# Side-chain variants of a minibinder against a Micromonospora DUF4871 domain-containing protein

The binder covers a surface of the Micromonospora DUF4871 domain-containing protein made up of strands, neighbouring loops and a helical stretch, with both nonpolar and charged side chains.

Target sequence, possibly one domain of the protein: MPSSPAASPPVPAFQQSLPGSARRECVAVPGDATLVRSGDFIAGDFVEYRRQWHPDLGPDLGKLFWLPARPQLNAALTVTATSGGRTETYSAGSLATNDAGQAMYPSGIPLPAAGTWKLVAQAGDGWGCFELTLL

Starting 78-residue minibinder: LRERKEFRFRYRDNNGRRHRIRIVLFGDRLILSVDGDTAIARNVDFRRQQFFIAFRGFDFDIFYNPRNGQLWLRVRDQ

Predicted starting complex, target first:
């Protein structure tokens, strides 16, 4: 179905159920999961991410995409990654679309080290948190 | 690429004008068309999965997944 050119309401019934300060639960990414939902986002492809990941950084490596439950046309995605005392911030920019009209944020998230990373995705008032373990 | 792949998009620019965008992948070429005007990138390594093209007053970020053949496009006015 083609999307309406008029201002689109939030499409899914999923809404932020709590104020931002109360949204602290992260969803662990299972080792065999391709897609995981947390909060306002579905993220992936985690199987492919783990396969390709290594600690050397490059803009063409460490790809994750983020599907927002409520796409906001001009909202840019930021992903904040923390592990222990280390924090990395990645700016993924604006939405991309496929030829079926689905919208998502492509991103390069070249995490610099093995370990357990908390990934917080934010775009507009959308929020999601993912716990990704790299070995 | 062994098989020709074609992707069609619509984009509304900041002035409200609508544009038709077409991306064709075939062999080592990426062909981008905007309202019939064409840019060709040659010798493309599709293992890279992300390509940037500035063309016809727009910036295009093209994201291609070689595993599933899907292509995603981000368009911004320059």
């Amino acid at each position: 179905m083609p999307s309406s050119p008029a201002a689109s309401p939030p499409v899914p019934a999923f809404q932020q159920s709590l104020p931002g300060s109360a949204r602290r639960e992260c969803v662990a990414v299972p080792g065999d999961a391709t897609l995981v939902r947390s909060g306002d986002f579905i993220a992936g492809d985690f199987v492919e991410y783990r396969r390709q990941w290594h600690p050397d950084l490059g803009p063409d490596l460490g790809k994750l995409f983020w599907l927002p439950a409520r796409p906001q046309l001009n909202a840019a995605l930021t992903v904040t990654a923390t592990s222990g005392g280390r924090t990395e911030t990645y700016s993924a920019g604006s939405l991309a679309t496929n030829d079926a009209g689905q919208a998502m944020y492509p991103s390069g998230i070249p995490l610099p080290a093995a370990g357990t990373w908390k990934l917080v995705a934010q775009a507009g008032d959308g929020w999601g948190c993912f716990e990704l373990t790299l070995l | 690429l062994r098989e020709r792949k074609e992707f069609r998009f619509r984009y509304r620019d900041n002035n409200g004008r609508r544009h038709r965008i077409r991306i064709v992948l075939f062999g080592d070429r990426l062909i981008l068309s905007v309202d019939g005007d064409t840019a060709i990138a040659r010798n493309v390594d599709f293992r890279r999965q992300q390509f940037f093209i500035a063309f016809r007053g727009f910036d295009f970020d093209i994201f291609y997944n070689p595993r599933n053949g899907q292509l995603w496009l981000r368009v911004r006015d320059q």

All structures and outcomes described here are computed predictions that have not been verified by measurement. Each design adds one mutation to the current lead, initially the starting binder.

## Design 1: W72->F

Binder W72, on strand 7, lies against target A96, T97, N98, Q102, A103 and M104. W72->F yields a binder predicted to grip the target less firmly than the current lead. No reliable pose emerges, so the cause is uncertain, and W72 stays.

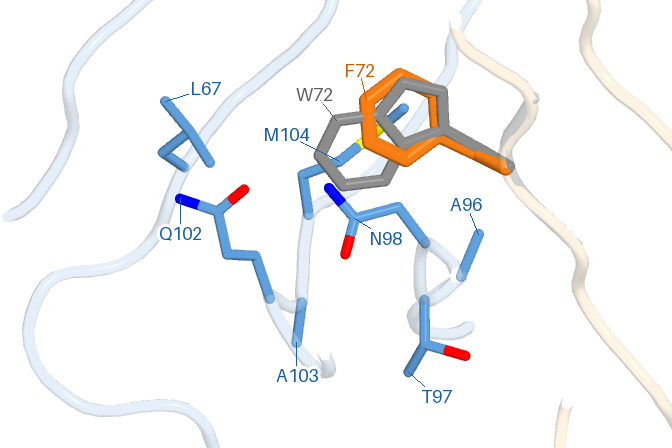
W72->F laid onto the earlier pose, with the old side chain gray, the new one orange and target residues, including A96, N98 and M104, blue. Each close-up shows one of several predicted models, with close polar atoms joined by dashes; the discussion ignores those that don't recur across predictions.

## Design 2: Q50->R

Binder Q50, on strand 5, hydrogen-bonds to target K63. Predicted affinity with Q50->R is compromised. The variant cannot be placed with confidence, but arginine would plausibly lose the hydrogen bond and repel the lysine. Q50 is retained.

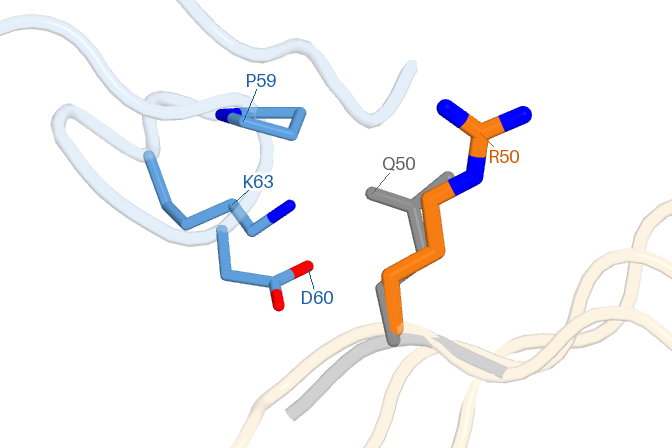
Q50->R laid onto the earlier pose, beside target P59, D60 and K63.

## Design 3: Q50->F

The same glutamine, partner of target K63, now becomes phenylalanine. The modelled interface with Q50->F is likely as good as the current lead's. The ring only grazes K63, suggesting that the hydrogen bond is dispensable when the replacement is uncharged. The lead is unchanged.

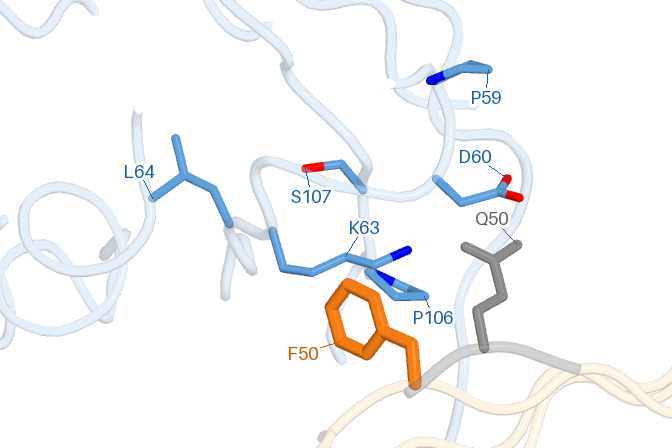
Q50->F near target D60, K63, L64 and P106.

## Design 4: F63->Y

Binder F63, on strand 6, rests on target A96 and P106. There is reason to expect that F63->Y makes binding neither stronger nor weaker. Tyrosine keeps both contacts, so the shared aromatic ring probably does the work. F63 stays.

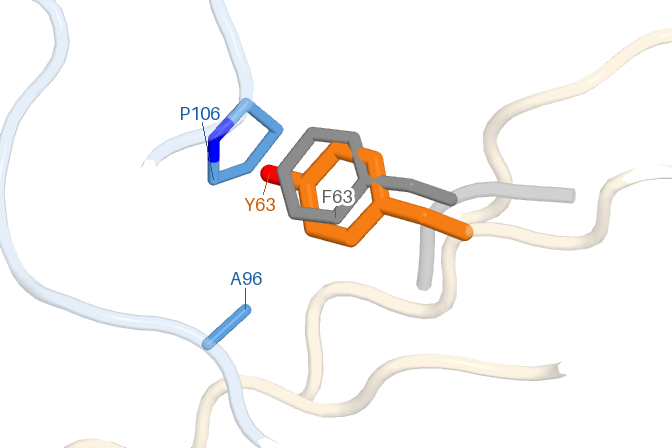
F63->Y beside target A96 and P106.

## Design 5: F7->E

Binder F7, on strand 1, leans against target D99. Carrying F7->E, the binder is predicted to be impaired relative to the current lead. Its placement is unresolved, though repulsion between two carboxylates is a reasonable explanation. The mutation is dropped.

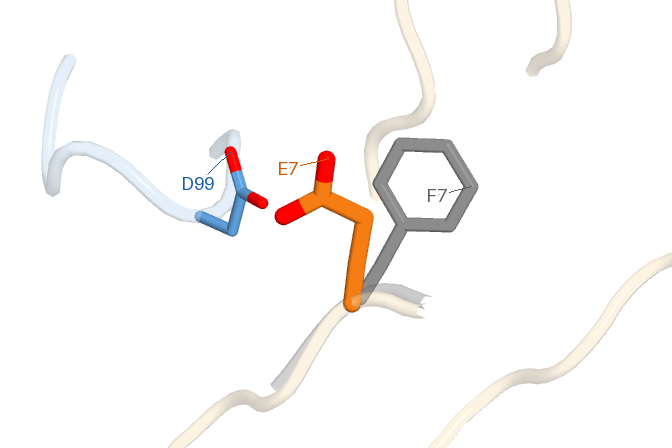
F7->E laid onto the earlier pose, next to target D99.

## Design 6: F7->V

Valine now replaces the ring that meets target D99. F7->V yields a binder expected to hold the target less firmly than the current lead. No dependable pose is available, but valine is uncharged, so losing the ring's broad surface may contribute to both results here. F7 stays.

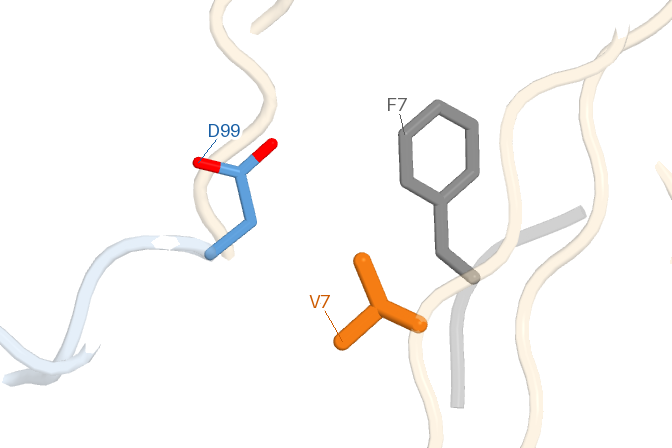
F7->V next to target D99.

## Design 7: N65->L

Binder N65, on strand 6, has no steady contact with the target. Predicted affinity with N65->L is improved. Leucine packs against target F65, probably giving that ring a nonpolar partner that the amide could not supply. This design becomes the current lead.

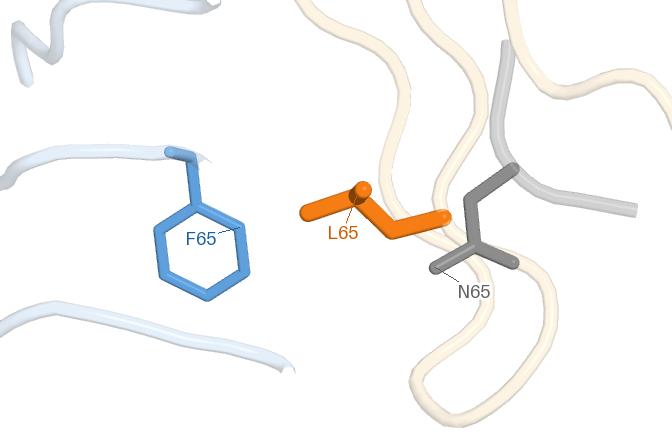
Binder N65->L beside target F65.

## Design 8: Q49->R

Binder Q49, in a loop, brushes target E48 and Q52. The computed interface with Q49->R is likely worse than the current lead's. Arginine lies against E48 and forms a salt bridge with it, so the contacts do not explain the decline. Q49 is retained.

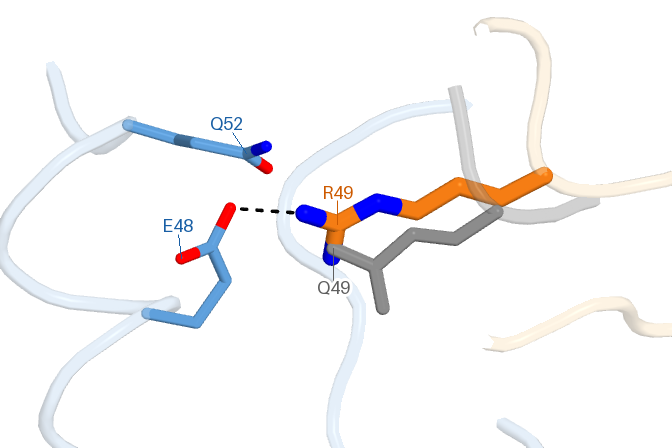
Q49->R near target E48 and Q52.

## Design 9: F63->V

Valine replaces binder F63, which covers target A96 and P106. There is reason to expect that F63->V makes binding much weaker. The model settles on no clear pose. Since tyrosine is tolerated, valine probably lacks the reach and flat face needed on this patch. F63 stays.

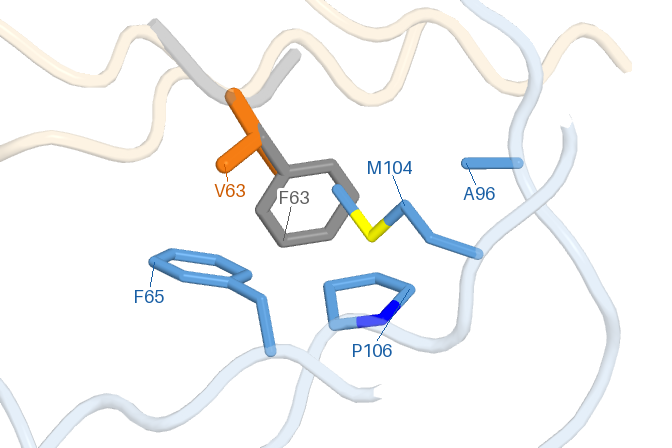
F63->V among target F65, A96, M104 and P106.

## Design 10: W72->F

In the lead containing L65, binder W72 still spans target A96 to N98 and Q102 to M104. Carrying W72->F, the binder is predicted to be greatly improved in binding, and it becomes the current lead.

Phenylalanine retains contact with target A96, T97, N98 and M104. Binder F63 now also reaches M104, and binder R47 gains a backbone hydrogen bond to target Q52, although it nears the like-charged target R51. The smaller ring may let its neighbours settle closer. Only L65 separates this variant from design 1, so the benefit appears to depend on that leucine.

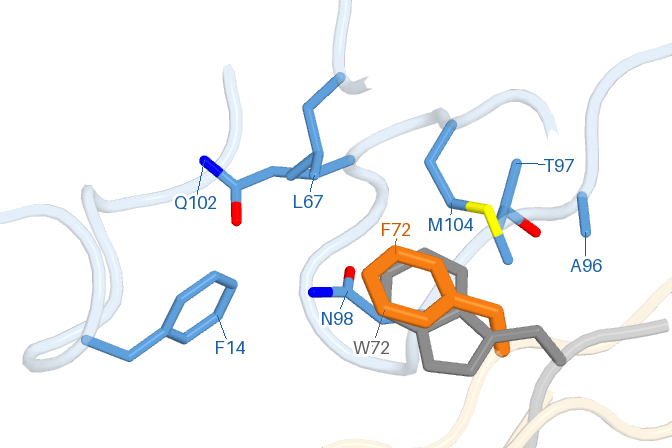
W72->F among target A96, T97, N98, Q102 and M104.

## Design 11: F72->S

Binder F72 sits on target A96, T97, N98 and M104. F72->S yields a binder predicted to grip far less firmly than the current lead. The pose is uncertain, but a small polar serine presumably leaves much of this patch uncovered. F72 stays.

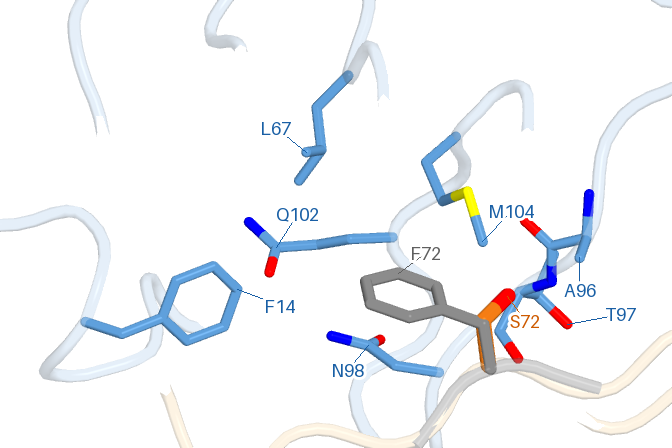
F72->S laid onto the earlier pose, among target A96, T97, N98 and M104.

## Design 12: P66->R

Binder P66, in a loop, makes no lasting target contact. Computed affinity with P66->R is compromised. Arginine finds no steady partner either, and the pose shifts, breaking the contacts of binder R47 with target Q52 and binder F63 with target M104. Proline, which is kept, may help by restricting the loop's shape.

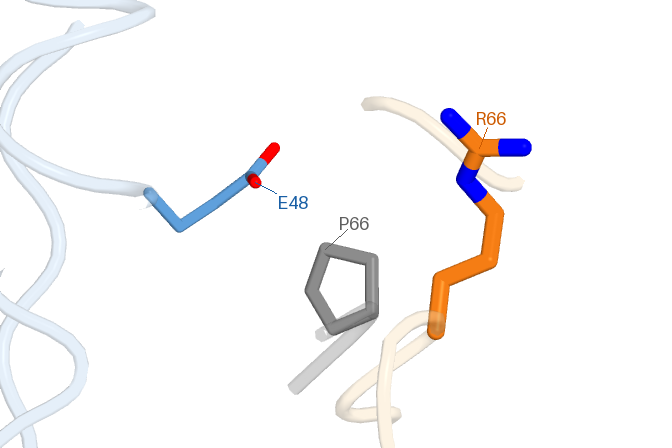
P66->R near target E48.

## Design 13: R67->H

Binder loop residue R67 touches target D45 and V47 and forms a salt bridge with E48, close to the like-charged R51. The modelled interface with R67->H is likely worse than the current lead's. Histidine instead meets target T34 and L35. Binder F72 gains target A103, but binder R47 and Q49 lose their contacts with target Q52 and K63, respectively. These losses and the missing salt bridge may outweigh the gains. R67 stays.

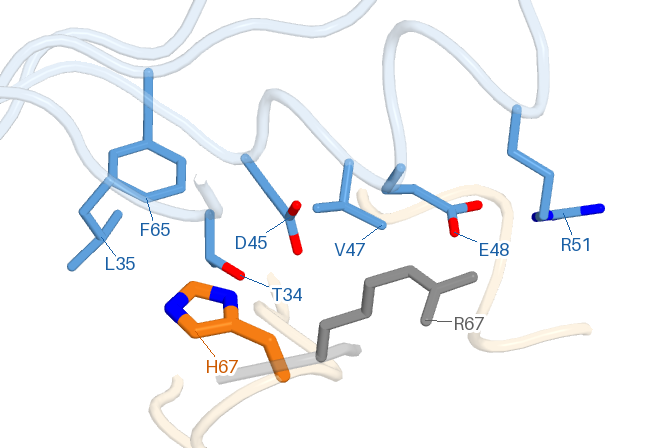
R67->H among target T34, L35, D45, V47, E48 and R51.

## Design 14: N68->F

Binder N68, in the same loop, only skims target T34, L35 and D45. There is reason to expect that N68->F makes binding stronger. The ring settles on target T34, L35 and F65, and binder R8 gains a backbone hydrogen bond to target D99. Binder R67 loses both its salt bridge to target E48 and its proximity to R51. Added nonpolar burial probably drives the gain, and this design becomes the current lead.

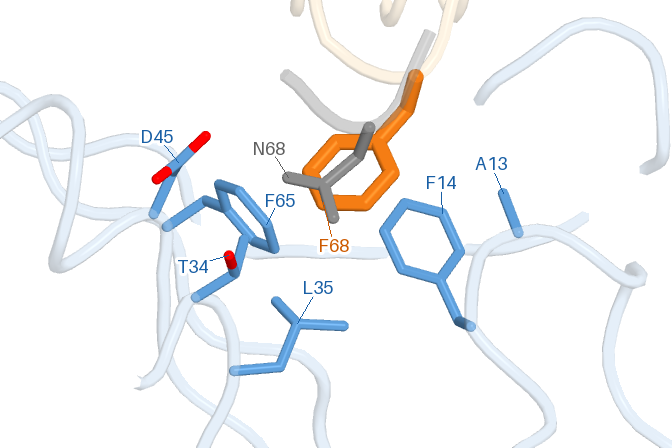
N68->F among target T34, L35, D45 and F65.

## Design 15: F72->S

In the lead containing F68, binder F72 contacts target A96, T97, N98, Q102 and M104. Carrying F72->S, the binder is predicted to be severely impaired. Serine reaches only N98 and M104, and binder R8 loses its bond to target D99. New contacts elsewhere, including a backbone hydrogen bond from binder L71 to D99, apparently cannot replace the ring. F72 stays.

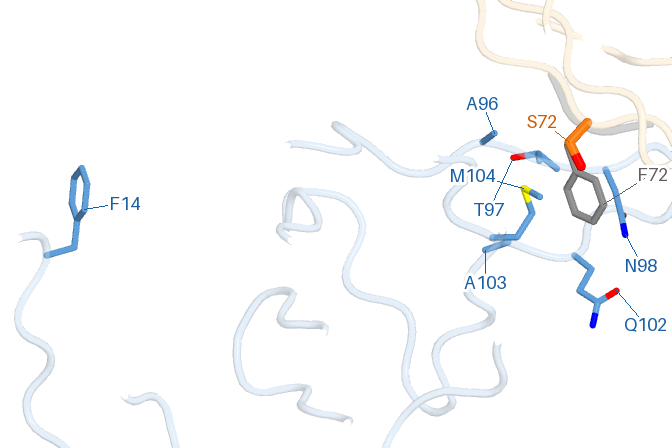
F72->S among target A96, T97, N98, Q102 and M104.

## Design 16: R67->H

Binder R67 now lies against target T34, D45 and V47, with a salt bridge to D45. R67->H yields a binder expected to grip about as firmly as the current lead. Histidine keeps contact with T34 and D45. Unlike in design 13, there is no E48 salt bridge to lose and other contacts persist, which may explain the tolerance. The lead is unchanged.

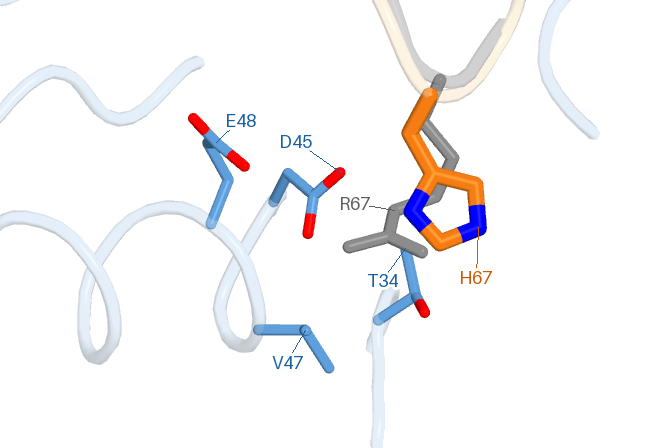
R67->H beside target T34, D45, V47 and E48.

## Design 17: E6->K

Binder E6, on strand 1, makes only glancing contact with target D99. Predicted affinity with E6->K is essentially unaltered. Lysine is just as peripheral, probably too little engaged with D99 for the charge reversal to matter. E6 stays.

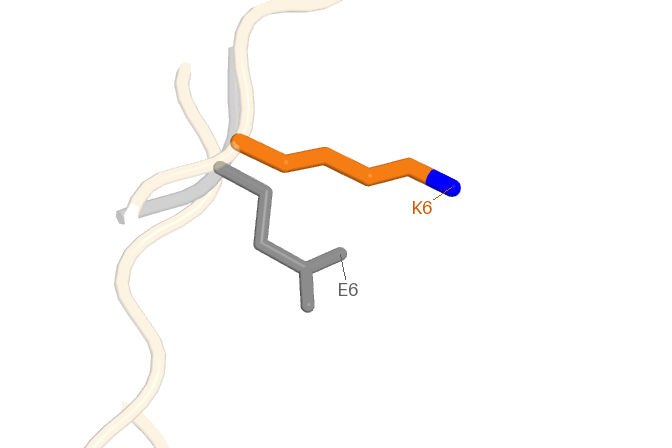
E6->K, with no target residue close enough to be drawn.

## The binder with N65->L/N68->F/W72->F

The best design overall is design 14, which carries N65->L/N68->F/W72->F. It is predicted to bind far better than the starting binder, and its interface is modelled with confidence.

Final sequence: LRERKEFRFRYRDNNGRRHRIRIVLFGDRLILSVDGDTAIARNVDFRRQQFFIAFRGFDFDIFYLPRFGQLFLRVRDQ

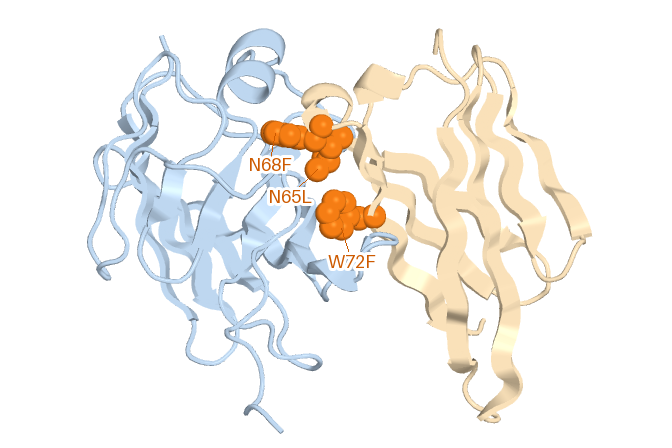
The final complex, with the target pale blue, the binder pale orange and the side chains of N65->L/N68->F/W72->F as orange spheres.

## What this target wants from a binder

The predictions favor aromatic side chains at binder positions 63 and 72, over target A96 to N98, M104 and P106. Phenylalanine or tyrosine serves at 63, while phenylalanine is preferred to tryptophan at 72 only with binder L65 present. That leucine and binder F68 extend the nonpolar contact onto target F65, with F68 also covering target T34 and L35.

Around this core, the models favor binder F7 against target D99 and proline at binder position 66. Binder L73 and R74 hydrogen-bond to the target backbone at T97 and S94, respectively, although neither is varied here. Binder position 50 accepts glutamine or phenylalanine, and position 67 accepts histidine in place of arginine once F68 is present.

The predictions argue most strongly against small side chains at binder positions 63 and 72. They also disfavor glutamate or valine at 7 and arginine at 49, 50 or 66, even where arginine adds a salt bridge.